Client: Which surface does this 71-residue minibinder cover on its target, a bacterial phosphohydrolase?

The target sequence is MDRQKIIDKTKEYVKSKQQGDATGHDWWHTYRVWQLAVKIGQIEQADLFIIELAALLHDLEDWKITENQDKDQTKKLLVELGVEANIIEDIVQIIKDLSFKGAGVATPMKSIEGKIVQDADRLDAIGAIGIARAFAYGGYKSREIYNPEIKPILHDSFEQYKNAVSTTINHFYEKLFLLKDLMNTETAKAMAEQRHEYMEKFVQEFFKEWDNK

The starting binder is QSLVDQMEELVKKLEKALKDGDFPLSQIILSQMRVLLEMFKKFGNPHERDVFEAMAEYLYKNFPEFRELFV

Predicted starting complex, target first:
Amino acid sequence: MDRQKIIDKTKEYVKSKQQGDATGHDWWHTYRVWQLAVKIGQIEQADLFIIELAALLHDLEDWKITENQDKDQTKKLLVELGVEANIIEDIVQIIKDLSFKGAGVATPMKSIEGKIVQDADRLDAIGAIGIARAFAYGGYKSREIYNPEIKPILHDSFEQYKNAVSTTINHFYEKLFLLKDLMNTETAKAMAEQRHEYMEKFVQEFFKEWDNK
Amino acid sequence: QSLVDQMEELVKKLEKALKDGDFPLSQIILSQMRVLLEMFKKFGNPHERDVFEAMAEYLYKNFPEFRELFV
């Protein structure tokens, strides 16, 4: 099966699995990450086949929800599509490293393709779309938009970050404002700076309105 | 927990991460320090705002890795 057909079938599979998700981890998040990863990968001259497959499959498994990840589903699909075993191993490792739990815990990406997919995923969490996603997710989790009696906490362990009592505005300080410093590639760093600056302006305006100025 | 207390804990965590050679963790902590300094200016009580510049100068002098965030 030629590589474009493999990509097309992977896309159809993932889209069918992610339809109807309103949490900001829907098919359209996967679509944006895939397009960003391809763009970055072209500039960084990386392996686009690995990048496309890893980006399309990065959010499909339950690895973000449970410790016992069912990696067999992704591997079974790639074997069925005729992907070479070494390429499957690379893709599975990238997805595993992306889904490792730990807010504020970095899992180092080993390959340039993994670094690029991680950069693309992080870029989708920031900027105008990242703002919209943060509040959509916050609403889904019944988080307050802002509460001046609840301060952001930056040093807690991942088990103690207590998202249940935090606000969506605090999430900007606790995670989103960190992300520009955590980009792996120079291409993503440049893109992240623009998106970070937009979020700073949003938050500044938010507090002007909160304070009636 | 005060912003000064949070920065003191981040400094301890950074020193351990650097000593252990855990550079991915050190990168996260350095980013948290940058954000926390911004929080001193915006959310700090009067004391925290008074010590902001001394805290930034301390980090700048003692952690070369932190200086790179301001480039």
């Amino acid at each position: 099966m030629d590589r474009q057909k493999i990509i097309d079938k992977t896309k159809e599979y993932v889209k069918s699995k992610q339809q109807g998700d309103a949490t900001g981890h829907d098919w359209w998040h996967t679509y944006r990450v895939w397009q960003l990863a391809v763009k970055i990968g072209q500039i960084e001259q990386a392996d686009l086949f690995i990048i496309e497959l890893a980006a399309l499959l990065h959010d499909l498994e339950d690895w973000k929800i449970t410790e016992n990840q069912d990696k067999d589903q992704t591997k079974k699909l790639l074997v069925e599509l005729g992907v070479e075993a070494n390429i499957i191993e690379d893709i599975v490792q990238i997805i595993k490293d992306l889904s490792f739990k730990g807010a504020g815990v970095a899992t180092p990406m080993k390959s340039i393709e993994g670094k690029i997919v991680q950069d693309a995923d992080r870029l989708d969490a920031i900027g105008a779309i990242g703002i919209a996603r943060a509040f959509a997710y916050g609403g889904y989790k019944s988080r307050e938009i802002y509460n001046p009696e609840i301060k952001p906490i930056l040093h807690d362990s991942f088990e103690q970050y207590k998202n249940a009592v935090s606000t969506t505005i605090n999430h900007f300080y606790e995670k989103l404002f960190l992300l520009k410093d955590l980009m792996n590639t120079e291409t993503a760093k440049a893109m992240a700076e623009q998106r970070h600056e937009y979020m700073e302006k949003f938050v500044q305006e938010f507090f002007k309105e909160w304070d009636n100025k | 927990q005060s912003l000064v207390d949070q920065m003191e804990e981040l400094v301890k965590k950074l020193e351990k991460a650097l000593k252990d050679g855990d550079f991915p963790l050190s990168q996260i902590i350095l980013s948290q320090m940058r954000v926390l300094l911004e929080m001193f200016k915006k959310f700090g009580n009067p004391h925290e705002r008074d010590v902001f510049e001394a805290m930034a100068e301390y980090l700048y002098k003692n952690f070369p890795e932190f200086r790179e965030l301001f480039v």

Consultant: Its second helix lies across a largely hydrophobic patch formed by target residues L154, Y173, F177, L178 and F207, bordered by K180 and D181. Its first helix meets the loop around H155. Here, residues numbered above 100 are the target's, and the rest are the binder's. All structures and binding effects are computed, and would need confirming by experiment.

Client: The starting design is my baseline. K13 hydrogen-bonds to H155, R34 pairs with D181 and bonds to the F177 backbone, and E38 sits near the like-charged E200. Is K13Q with R34T and E38L deleterious to binding?

Consultant: Yes, it is predicted to be strongly deleterious. None of the new residues keeps a steady contact, and the binder shifts. Losing arginine's links plausibly outweighs any relief from charge repulsion.

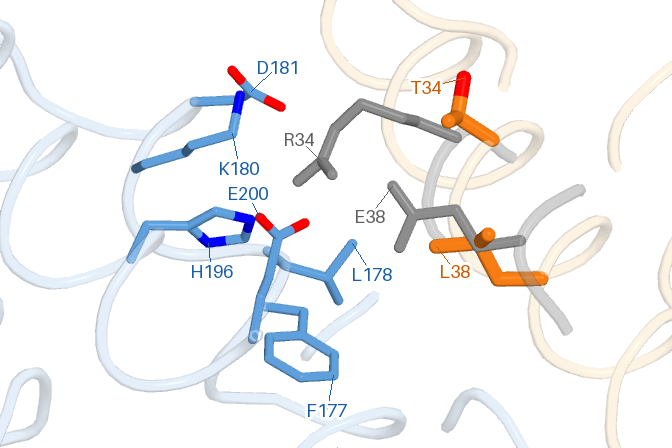
R34T and E38L near F177, D181 and E200, with old side chains gray, new ones orange and target residues blue. Here and below, any dashes link polar atoms that lie close in one sampled model; the text follows the consensus of the predictions, so the two can differ.

Client: L36 touches L154, K42 touches F207, and F43 meets Y173 and F207. So if I introduce L36F, K42F and F43M, does binding go down?

Consultant: Yes, predicted binding drops. All three keep their partners, with F42 adding Q204 and M43 adding P152, but E9 and L10 lose contacts with H155. The reshaped hydrophobic face may seat the first helix less well.

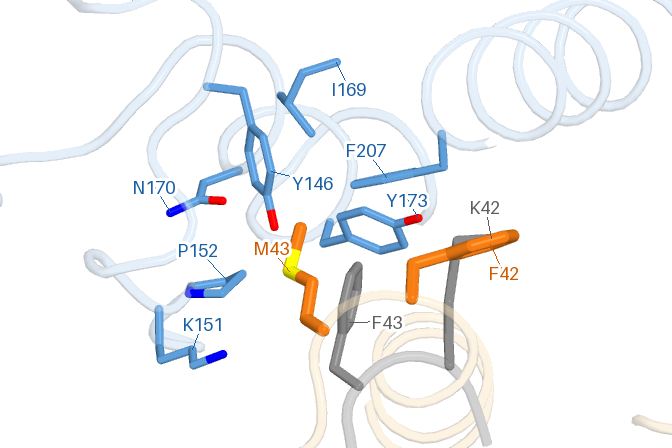
F43M and K42F beside P152, Y173 and F207.

Client: I28 rests against G104, A106 and L182, while Q32 bonds to the L154 backbone. Do I28M and Q32I, with F43Y beside Y173, render the binder less effective?

Consultant: Yes, far less effective in the prediction. No reliable placement emerges, so there are no contacts to show which edit is responsible.

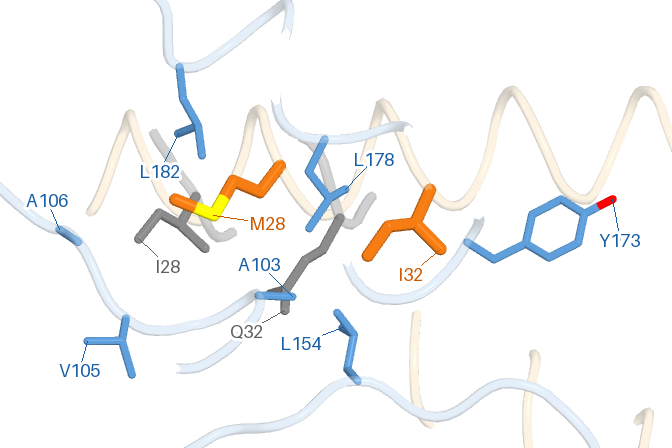
I28M and Q32I among A106, L154, L178 and L182.

Client: Q1 bonds to H155, R34 to D181, and M39 nestles among P152, L154 and Y173. Can you tell me whether Q1R, R34Y and M39L improve or worsen binding?

Consultant: They are expected to worsen it greatly, leaving the binder's position uncertain. Tyrosine cannot replace arginine's salt bridge, which is one possible cause.

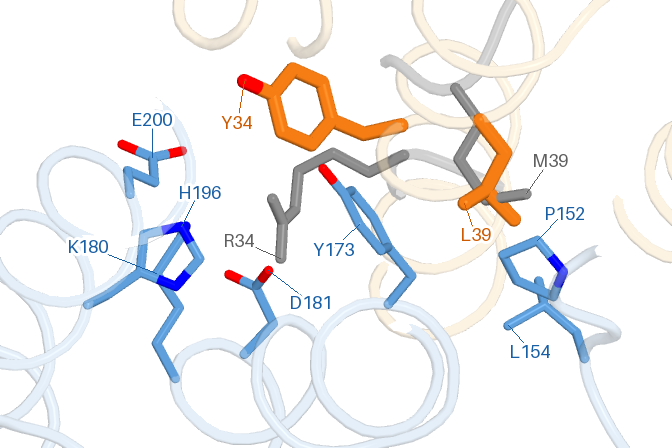
M39L and R34Y near L154, Y173 and D181.

Client: E9 bonds to H155, K42 lies against F207, and V71 has no lasting contact. Is E9K with K42R and V71Q a neutral change?

Consultant: Yes, it is modelled as roughly neutral. K9 forms a salt bridge with D156, and R42 with D211, but Q6 loses contacts along the P152 to H155 loop. Gains and losses may cancel, and the baseline stays.

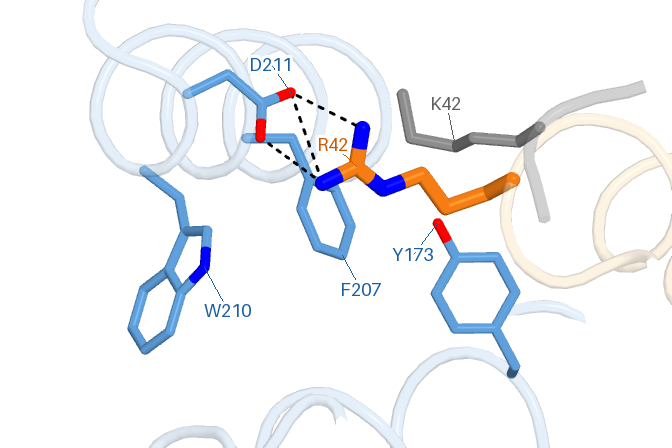
K42R beside F207 and D211.

Client: P24 touches A106 and P108, and L69 touches D181. Are P24E and L69H, with K42E at F207, deleterious?

Consultant: Yes, deleterious by prediction. E42 and H69 keep their partners, but E24 only grazes its own, and the first helix loses hydrogen bonds. Glutamate may be a poor substitute for proline's compact, nonpolar ring.

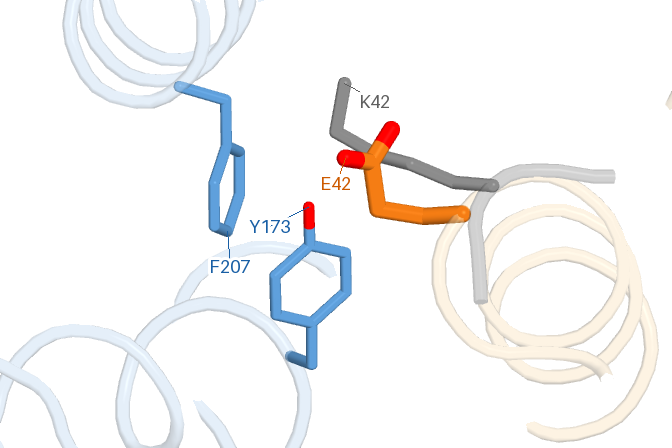
K42E near Y173 and F207.

Client: V11 is clear of the target, Q27 skims D181 and L182, and S31 hydrogen-bonds to L178 and D181. If I introduce V11I, Q27K and S31A, does binding go down?

Consultant: No, computed binding holds about steady. K27 reaches L182 and bonds to the M183 backbone, perhaps offsetting the bonds lost with serine's hydroxyl. A31 still fits against L178 and D181. These edits are not kept.

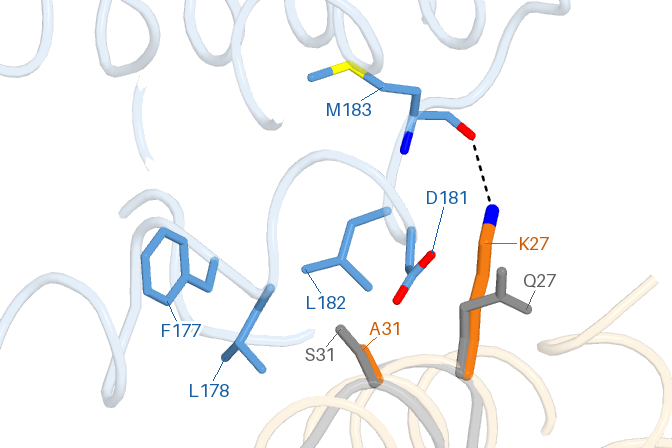
S31A and Q27K near L178, D181, L182 and M183.

Client: L10 leans on H155, R34 pairs with D181, and V35 sits among L154, Y173, F177 and L178. Do L10E, R34L and V35S make the binder less effective?

Consultant: Yes, much less so, as modelled, and it finds no convincing position. Serine in that hydrophobic hollow and leucine opposite an aspartate both seem costly, though this step cannot separate them.

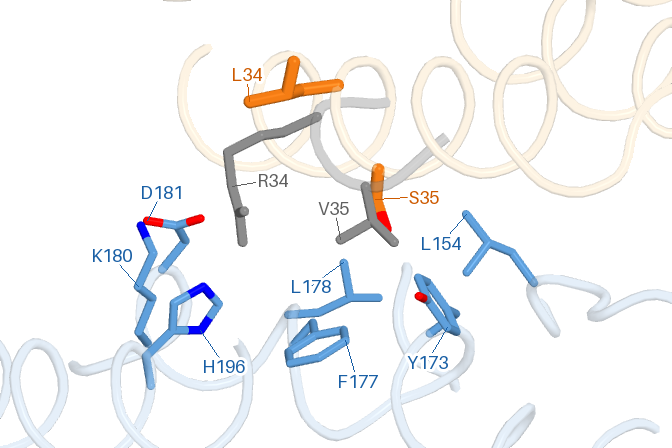
V35S and R34L facing Y173, F177, L178 and D181.

Client: Q32 contacts L154 and L178, F43 contacts Y173 and F207, and L69 contacts D181. Do Q32M, F43Y and L69I improve or worsen binding?

Consultant: They worsen predicted binding sharply. M32 touches A103, G104 and L154, but I69 loses D181, and Y43 leaves its aromatic partners for K151 and P152. Both steps containing F43Y fare badly, so its hydroxyl may not suit that site.

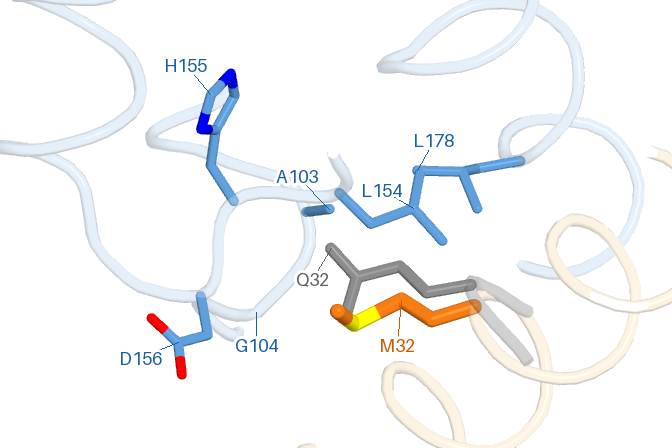
Q32M near A103, G104 and L154.

Client: Q27 brushes L182, R34 holds D181, and K42 meets F207. Is Q27E with R34L and K42R neutral?

Consultant: No, it is expected to be very detrimental. E27 and L34 fall out of contact, and R42 keeps F207 without bridging to D211. K42R appeared in a neutral step, so suspicion falls on the other two.

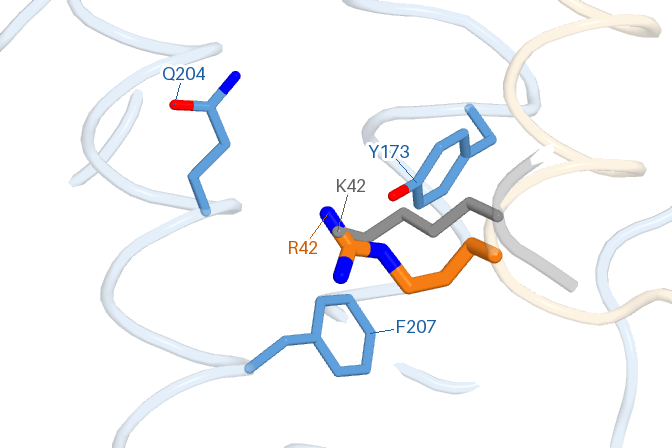
K42R near Q204 and F207.

Client: Q6 bonds to the backbones of P152 and L154, P24 meets A106 and P108, and R34 bridges to D181. Are Q6F, P24E and R34E deleterious?

Consultant: Yes, the prediction is weaker binding in a different orientation. F6 touches P152 and I153 without hydrogen bonds, and E24 just brushes V105. E34 puts a negative charge beside D181, probably turning attraction into repulsion.

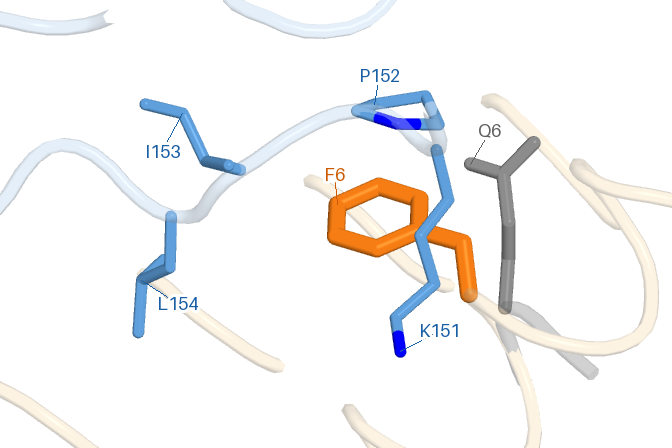
Q6F near P152, I153 and L154, with the old binder overlaid on the new pose.

Client: Q27 hardly reaches L182, I28 contacts G104, A106 and L182, and K42 contacts F207. If I introduce Q27K, I28L and K42R, does binding go down?

Consultant: No, predicted binding goes up, and this becomes the baseline. K27 lies against L182 despite the nearby positive K189, L28 keeps A106 and L182, and R42 bridges to D211. F43 also gains Y146 and P152. Long basic side chains may help by combining nonpolar contact with a charged tip, but no edit can be credited alone.

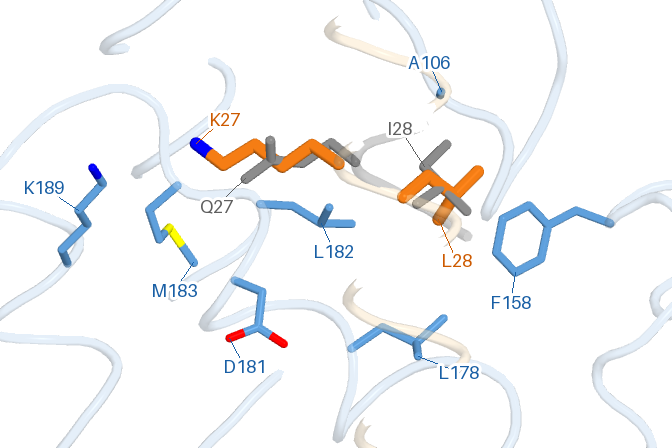
I28L and Q27K near A106, L182 and K189.

Client: Now K27 rests on L182, while R34 and L69 still engage D181. Do K27Q, R34K and L69F render the binder less effective?

Consultant: Yes, it is modelled as less effective. Q27 and F69 make no stable contacts, and K34 scarcely reaches D181. Charge alone seems insufficient there: arginine's longer, forked tip can engage both D181 and the F177 backbone.

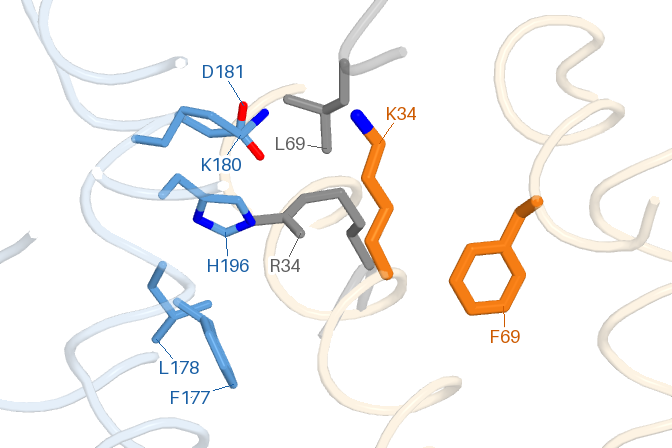
R34K and L69F near F177, K180 and D181.

Client: In this baseline, K13 grazes H155 and D156, Q32 touches L178 and bonds to the L154 backbone, and E38 has no steady partner. Do K13R, Q32M and E38M improve or worsen binding?

Consultant: They are predicted to improve it, and all three enter the baseline. R13 bridges to D156, M32 spans A103, G104, L154 and L178, and M38 contacts F177 and E200. Flexible methionines probably cover more nonpolar surface. Q32M also appeared in a much poorer design, so its value may depend on the accompanying edits.

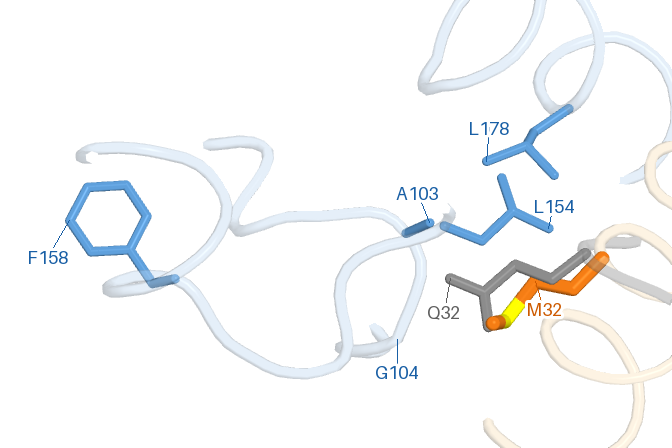
Q32M among A103, G104, L154 and L178.

Client: P24 touches P108, L36 touches L154, and R34 engages F177, K180 and D181. Is P24A with R34L and L36G neutral?

Consultant: No, computed binding is far poorer. A24 and L34 lose their contacts, and G36 hardly meets L154. Besides the missing salt bridge, glycine may loosen the helix.

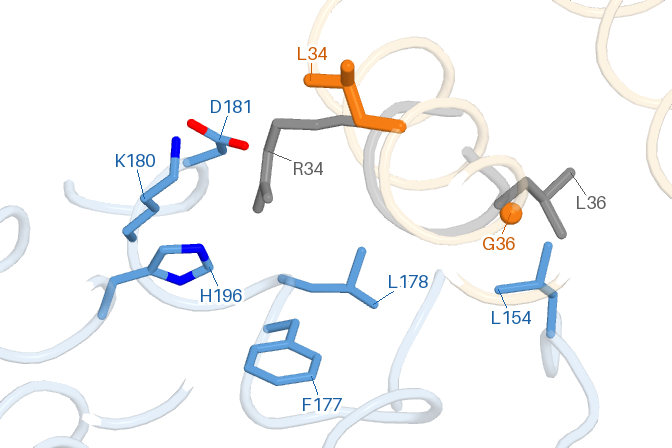
R34L and L36G near L154, F177 and D181.

Client: Which design comes out best, then?

Consultant: The one carrying K13R, Q27K, I28L, Q32M, E38M and K42R. It is predicted to bind better than the start, with a confidently modelled interface.

Its sequence is QSLVDQMEELVKRLEKALKDGDFPLSKLILSMMRVLLMMFKRFGNPHERDVFEAMAEYLYKNFPEFRELFV

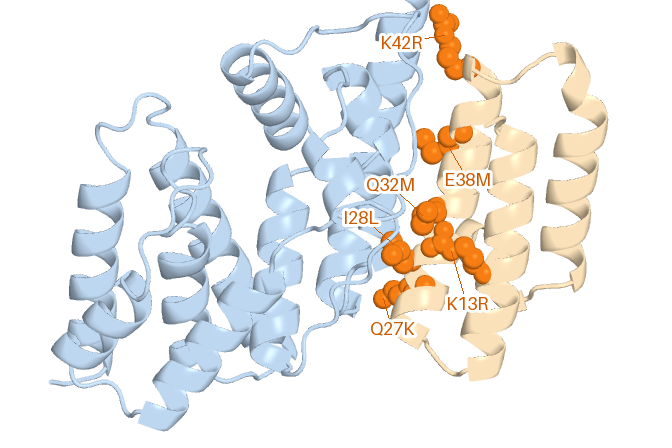
The final complex, with the target pale blue, the binder pale orange and changed side chains as orange spheres.

Client: What does this target want from a binder?

Consultant: The predictions favor a hydrophobic stripe along the second helix: L28 and M32 toward the A103 loop, V35, L36, M38 and M39 across L154, Y173 and F177, and F43 against Y173 and F207. Around it, they favor R13 for D156, R42 for D211, K27 along L182, and a small residue at 31.

The most consistent signal is arginine at 34, facing D181: every design replacing it fares worse, even with lysine, although other edits always came along. With the same caveat, the predictions argue against replacing P24, or placing serine at 35, glycine at 36 or tyrosine at 43.